A minibinder against a DUF3455 domain protein from Limnobacter

The target is a DUF3455 domain-containing protein from unclassified Limnobacter, and the sequence used here may be one domain of it. Its sequence is: MIPQKWLSIVVAFAPGLLFAQTGASQKDLPALIQVATGNSLVLETKASGTIEYRCSKAQDPLTTYKWVMVGPRADLSDQGGEKIGDYSGPPARWTHKDGSFVTGSQVAVSPNSSKNIPLQLVKTDVSGGLGALTAISYVQRVNTKGGVAPSKKCTVDNVGEKAEVKYSAEYRFWKTN

The binder is a small protein of 68 residues, and the starting design reads: QTREEILFEQFLDFLKQLKEEGKEIDSEDDLREAFFEFLEIMQLDEGLSDREKEEMFQRFLEFRRRNQ

Co-folded model of the target and the binder:
């Protein structure tokens, strides 16, 4: 349980510290989720899958039940629509069909309306195997659609209920030069 | 700029997004509800008590007042 983990990772941004990145334009993305210069985009994927939530009892006198995110499961496809891997978590893990993989930890998020899960920047914890995901330094989640907690209320009547909510996104994989 | 001030600026962006979606945010109660929704969507509410979320919301109100 780390409710304020993002609060311990603060980056003070000055305008002159973020330049355009090699590979893909970063200008239209919120600054907090941009990948810094010195990194190159090496793989773009489309994700389609679900995020599982569970209606859970909270230990708070006023908020006694809430939907808790359990985690995602998604197929990763190339630009032609062919499946090339999987994404699951926690912990966040992207696995390519060639056996290479990357795990990572969230370093920043930015909202993408109330209807979609946030945009996200992930820093690699481990990158393994020889293949498409070898030596990945960052993973970006962009163009998110859906995946937010169910609108159905979580109450004593449905505690323990699972909900799988559809989402799609793009995951971009970056390597340090 | 502190981590919390960055979060509050993100919440202001989220409010703009809600208004563009046609949501009416007219009262302090509307704003509080939107703030708690924001924390949930950002996955920042896990492990926070209702009191802690309310205290954070009160700090947001002070932040907004000072920056007007």
């Amino acid at each position: 349980m780390i409710p304020q983990k993002w609060l311990s990772i603060v980056v003070a941004f000055a305008p002159g510290l973020l330049f355009a990145q090699t590979g893909a334009s970063q200008k239209d993305l919120p600054a907090l989720i941009q990948v810094a210069t010195g990194n190159s985009l090496v793989l773009e994927t489309k994700a389609s899958g679900t995020i599982e939530y569970r209606c859970s009892k909270a230990q708070d006198p006023l908020t006694t039940y809430k939907w808790v995110m359990v985690g995602p499961r998604a197929d990763l496809s190339d630009q032609g629509g062919e499946k090339i891997g999987d994404y699951s978590g926690p912990p966040a893990r992207w696995t390519h069909k060639d056996g290479s993989f990357v795990t990572g930890s969230q370093v920043a998020v930015s909202p993408n309306s109330s209807k979609n899960i946030p945009l996200q920047l992930v820093k690699t914890d481990v990158s393994g195997g020889l293949g498409a995901l070898t030596a990945i330094s960052y993973v970006q989640r962009v163009n998110t659609k859906g995946g937010v907690a169910p609108s159905k209320k979580c109450t004593v009547d449905n505690v323990g209920e699972k909900a799988e909510v559809k989402y799609s996104a793009e995951y971009r994989f970056w390597k340090t030069n | 700029q502190t981590r919390e001030e960055i979060l509050f600026e993100q919440f202001l962006d989220f409010l703009k997004q809600l208004k563009e979606e046609g949501k009416e945010i007219d009262s302090e109660d509307d704003l509080r509800e939107a703030f708690f929704e924001f924390l949930e969507i950002m996955q920042l509410d896990e492990g926070l008590s209702d009191r802690e979320k309310e205290e954070m919301f009160q700090r947001f109100l002070e932040f907004r007042r000072r920056n007007q």

How does this starting design sit on the target? Two regions of the binder do most of the touching. The first is a face made by helix 1 and helix 2, which lies against a target loop and its approach, from V109 to P118. From helix 1, the binder's F14 packs against P111, S113 and S114, while Q10 and Q17 hydrogen-bond to the target's backbone at V109 and S113, and E21 hydrogen-bonds to S113 and S114. From helix 2, F38, I41 and M42 add greasy contacts, chiefly with P111 and P118. The second region is the loop after helix 2 and the start of helix 3. There Q43 rests on the target's M69, and D50 makes hydrogen bonds around D60, L62 and T63, although its own negative charge lies close to that of D60. Structures and effects alike are computed, not measured: they are likely, but nobody has verified them. This design is our first reference, and each mutant is compared with the reference of its moment.

Does D45S strengthen the binding of the binder to the target? D45 sits in the loop after helix 2, where its acidic side chain only grazes the target's K66. No, binding is predicted to get weaker. The new serine still grazes K66, and D50 loses its hydrogen bond to the backbone of L62. A likely reason is charge: aspartate is negative and lysine positive, and serine gives up that attraction. The reference stays as it was.

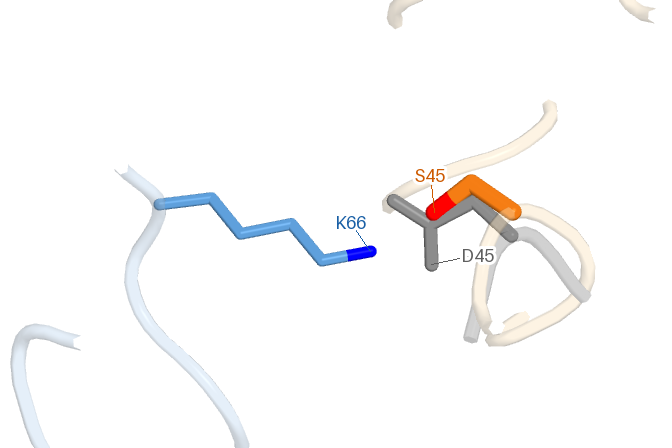
Close-up of D45S beside the target's K66, with the old side chain in gray, the new one in orange and the target's residues in blue. Throughout, dashed lines are the polar contacts of just the one model drawn; the text goes by what most predictions agree on, which may be fewer bonds.

Now stay in the same loop and tell me what Q43N does to affinity for the target. The glutamine at 43 lies against the side chain of M69. The mutation lowers it, according to the model. The asparagine has no steady contact with the target at all. The two side chains carry the same amide group, but asparagine is shorter, so it probably falls short of M69. The reference is unchanged.

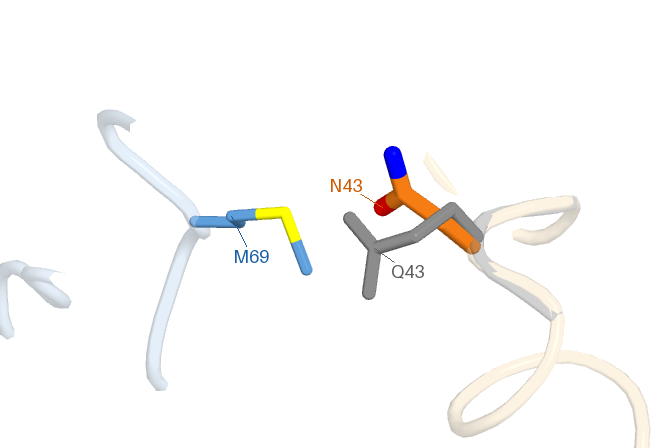
Close-up of Q43N, with the target's M69.

Rate D45N: helps, hurts, or neutral? We are back at the aspartate that grazes K66, this time replacing it with its closest neutral relative. It hurts, and the predicted loss is large. N45 touches K66 as lightly as D45 did, so the contact itself has hardly changed. What has gone is the negative charge, as in D45S, and that is the likely common cause. Why asparagine should fare so much worse than serine, the contacts do not say. We keep the reference.

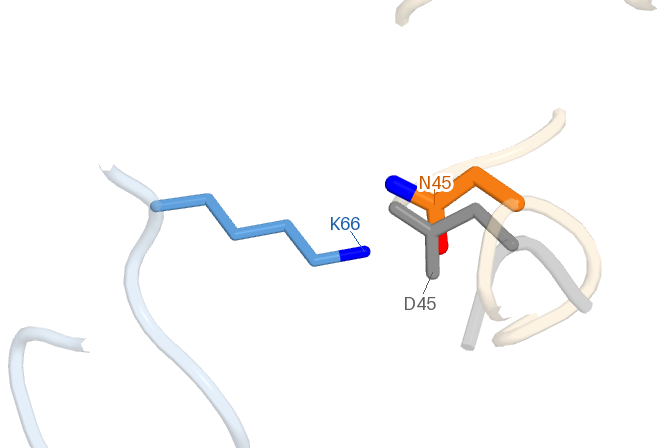
Close-up of D45N, with the target's K66.

Does F14V strengthen the binding of the binder to the target? F14 is the aromatic residue of helix 1 that packs on P111, S113 and S114. No, binding is predicted to be far weaker. The model no longer settles on any trustworthy arrangement of the two proteins, so there are no new contacts to read. Valine is smaller and has no ring, and it probably cannot cover the surface that phenylalanine covers. The reference holds.

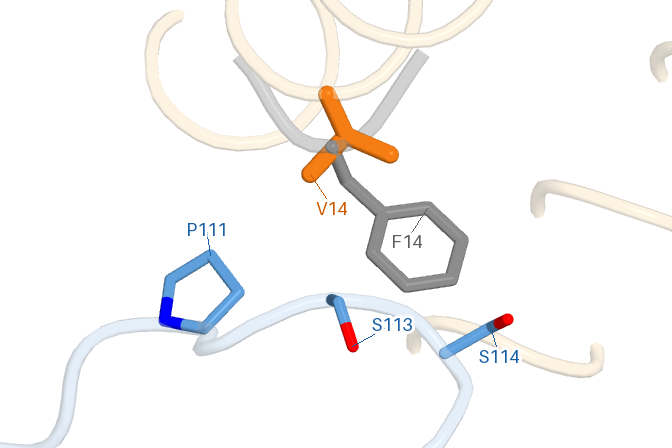
Close-up of F14V, laid onto the pose of the earlier design, with the target's P111, S113 and S114.

Tell me what E40L does to affinity for the target. E40, on helix 2, makes only a glancing contact with A149. The mutation lowers it, and by a wide margin in the prediction. L40 lightly touches W67 as well as A149, and elsewhere D45 gains a backbone hydrogen bond to K66 and S49 comes to rest on D60. Against those gains, D50 loses its packing on D60 and its hydrogen bonds to T63 and to the backbone of L62. The loss around D50 is the likelier explanation, though how a change at 40 brings it about is not clear. The mutation is dropped.

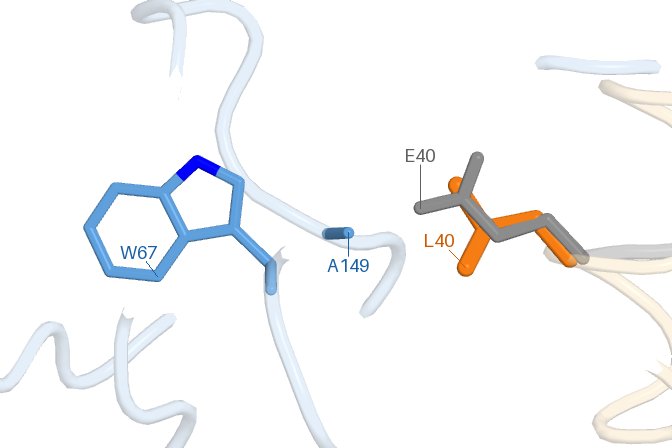
Close-up of E40L, with the target's W67 and A149.

Rate E37L: helps, hurts, or neutral? This is the same exchange, glutamate for leucine, on the same helix. E37 brushes against the target's S114 and does little else there. It helps, the model predicts, and by a clear step. Yet L37 brushes S114 just as lightly, and no other contact is seen to change, so the contacts do not explain the gain. Perhaps an uncharged, greasy side chain simply suits this spot better than a charged one. E37L is carried forward, and the starting design with this mutation becomes the reference.

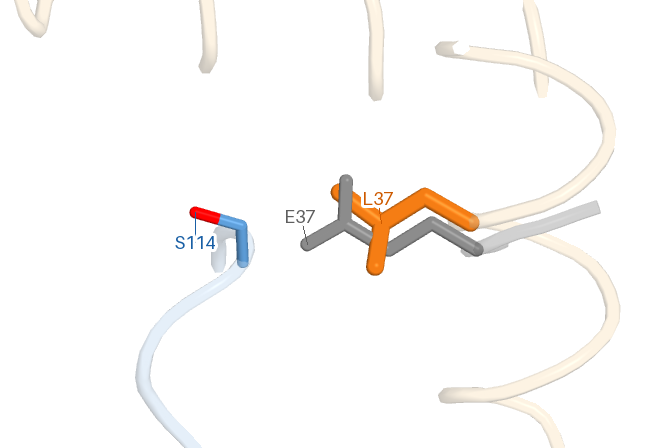
Close-up of E37L, with the target's S114.

Does E46Q strengthen the binding of the binder to the target? E46 is D45's neighbor in the loop, and it too only grazes K66. No, binding is predicted to stay about the same. Q46 grazes K66 and also V68. The charge is lost here as well, but at this position it seems to have been doing little. The reference keeps its glutamate.

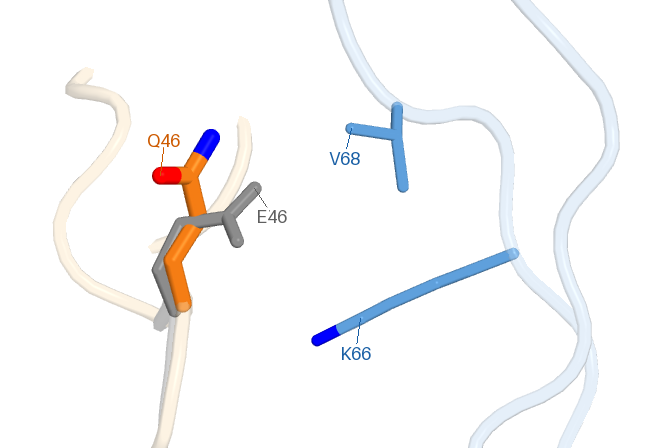
Close-up of E46Q, with the target's K66 and V68.

Tell me what E21W does to affinity for the target. E21 is on helix 1, and its side chain hydrogen-bonds to S113 and S114. The mutation lowers it, with a large predicted loss. The model cannot place this mutant on the target with any confidence, so its contacts go unread. Tryptophan is bulky and mostly nonpolar, and it has no carboxylate to offer the two serines, which is probably what costs it. The reference stands.

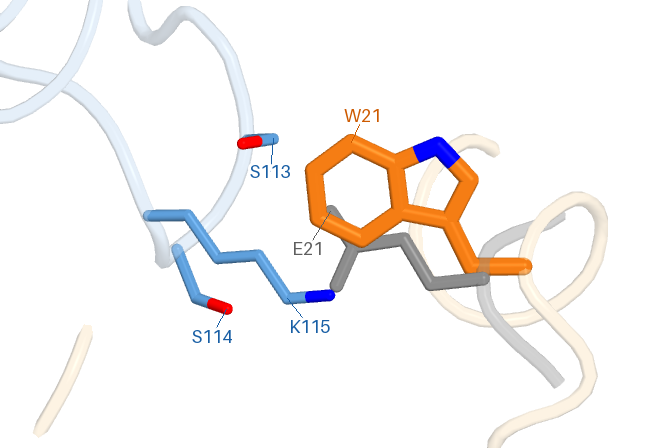
Close-up of E21W, laid onto the pose of the earlier design, with the target's S113, S114 and K115.

Rate F14L: helps, hurts, or neutral? The position is the one on helix 1 that packs on P111, S113 and S114, and leucine is larger than the valine we tried there. It hurts, and again the predicted loss is large. Once more no dependable placement emerges. Leucine is greasy enough, but it lacks the flat aromatic ring, and that may be what P111 and its neighbors need. Phenylalanine stays in the reference.

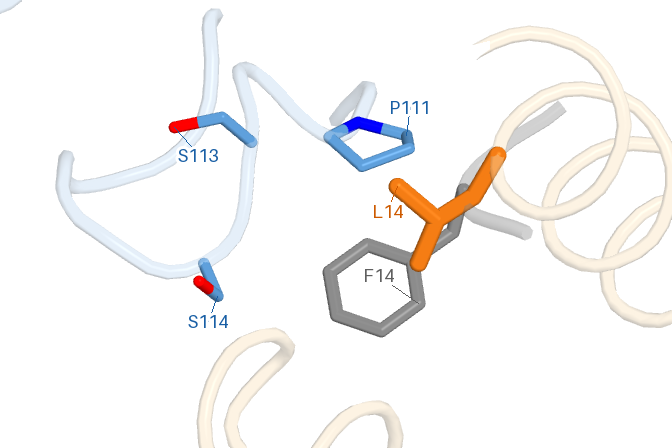
Close-up of F14L, laid onto the pose of the earlier design, with the target's P111, S113 and S114.

Does L48K strengthen the binding of the binder to the target? L48 is a loop residue that lightly touches D60. A lysine there might be hoped to attract that aspartate. No, binding is expected to stay about the same. K48 finds no steady contact with the target, so any attraction to D60 is probably too weak to matter. The mutation is not kept.

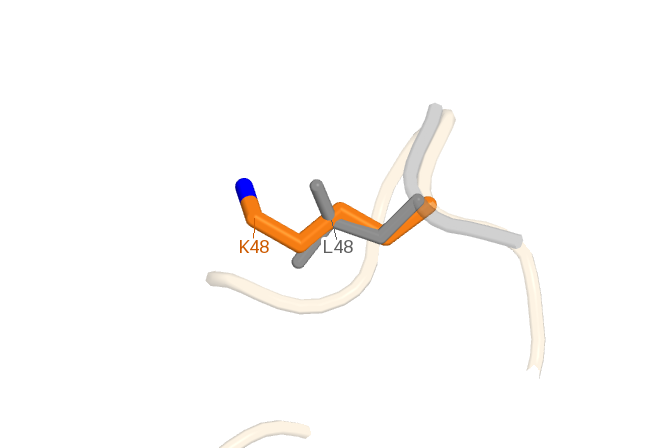
Close-up of L48K, where no target residue is close enough to be drawn.

Tell me what E46L does to affinity for the target. Here the glutamate that grazes K66 gives way to a side chain with no polar group at all. The mutation leaves it about unchanged, in the model's estimate. L46 has no steady contact, and the binder's K53 now has its positive charge close to that of K66. With E46Q also neutral, the likely reading is that position 46 contributes little. The reference remains the same.

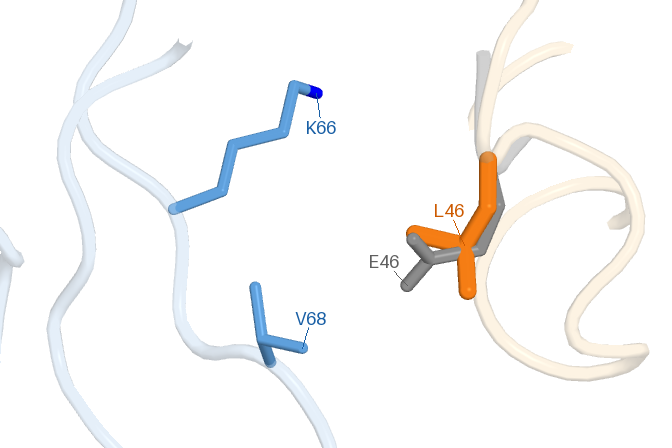
Close-up of E46L, with the target's K66 and V68.

Rate I41H: helps, hurts, or neutral? I41, on helix 2, packs against S114 and P118. It hurts, with a large predicted loss. The whole binder shifts on the target. H41 touches many residues, among them N116, I117 and V148, but all of them lightly. Q17 gains hydrogen bonds to S114 and R3 reaches L32, while Q10 loses its bond to the backbone of V109 and F14 loses its packing on P111 and S113. Histidine is more polar than isoleucine, and probably a poorer partner for a greasy contact such as P118. Isoleucine stays.

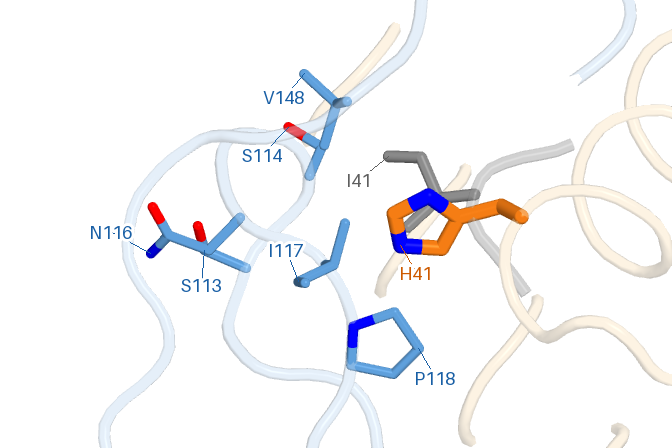
Close-up of I41H, with the target's S113, S114, N116, I117, P118 and V148.

Does D13E strengthen the binding of the binder to the target? D13 is next to F14 on helix 1, but has no steady contact with the target. Yes, it is predicted to strengthen binding, and plainly so. E13 makes no steady contact either. The one gain listed is nearby, where Q17 now also packs on N112. The charge is the same and the side chain only a little longer, so the contacts give at best a partial reason. D13E is carried forward, and the reference now holds E37L/D13E.

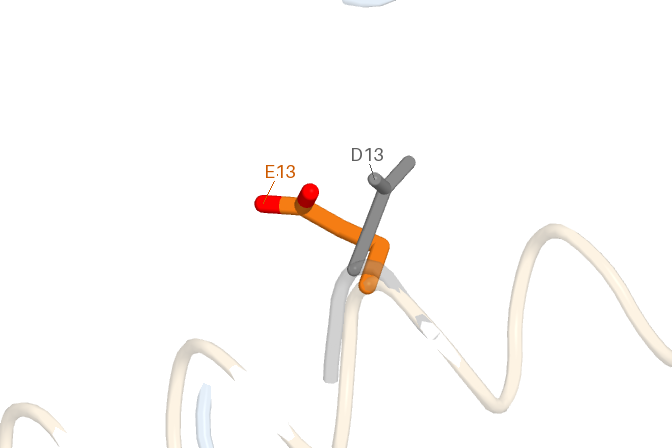
Close-up of D13E, where no target residue is close enough to be drawn.

Tell me what F14W does to affinity for the target. This mutation keeps an aromatic ring at 14, but a bigger one. It lowers it, and the predicted drop is large. W14 still packs on P111, S113 and S114, and even gains a hydrogen bond to the backbone of S113, while L18 comes to pack on S114. But Q17 loses its hydrogen bond to the backbone of P111 and its packing on N112. Tryptophan's extra size probably disturbs its neighbors. The reference keeps F14.

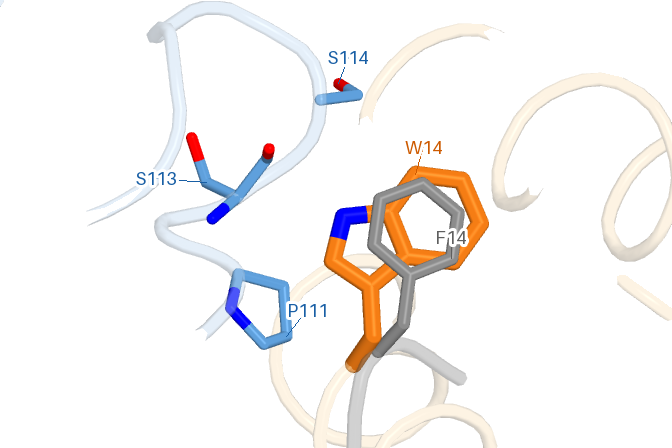
Close-up of F14W, with the target's P111, S113 and S114.

Rate E21S: helps, hurts, or neutral? In the current reference, E21 hydrogen-bonds to S113 and S114 and also to the backbone of S114. Serine is polar too, and can hydrogen-bond. It hurts, and the predicted loss is large. The model finds no placement it can trust. Serine is much shorter than glutamate and carries no charge, so it probably cannot reach what E21 reaches. The reference is left as it is.

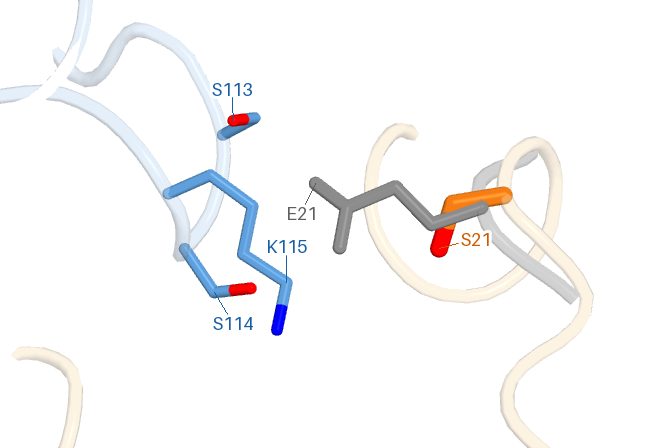
Close-up of E21S, laid onto the pose of the earlier design, with the target's S113, S114 and K115.

The best design, then, is the starting design with E37L/D13E, predicted to bind better than the start: QTREEILFEQFLEFLKQLKEEGKEIDSEDDLREAFFLFLEIMQLDEGLSDREKEEMFQRFLEFRRRNQ

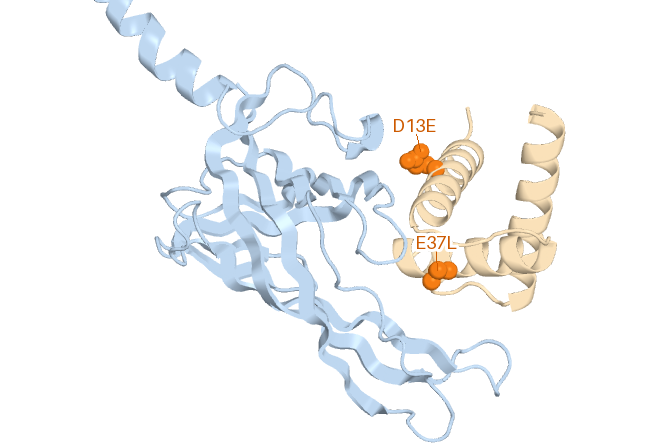
The whole final complex, with the target in pale blue, the binder in pale orange, and the side chains that differ from the start as orange spheres.

So what does this target want from a binder? The predictions favor a helical face laid against V109 to P118. At 14 they favor phenylalanine: valine and leucine, which have no ring, and tryptophan, which is larger, all fare far worse. At 21 they favor a side chain that is long, acidic and able to hydrogen-bond to S113 and S114, since neither serine nor tryptophan will do. At 41 a greasy isoleucine is preferred to histidine beside P118. Q10, Q17, F38 and M42 also hold this face in the final model, but none of them was varied, so their share is unknown.

Around K66 and M69, an acidic residue at 45 is favored. In the final model D45 forms a salt bridge with K66, and both neutral replacements were predicted to weaken binding. At 43, glutamine is preferred to the shorter asparagine. Positions 46 and 48 seem tolerant of the changes tried. D50 holds on to D60 through its backbone, but its like charge there is a possible weakness that was never tested.

Two cautions remain. Glutamate to leucine is predicted to help at 37 and to hurt badly at 40, so greasiness on helix 2 has to be judged position by position. And the two mutations that helped, E37L and D13E, are at residues with little or no direct contact, so their benefit is a prediction whose cause is still open.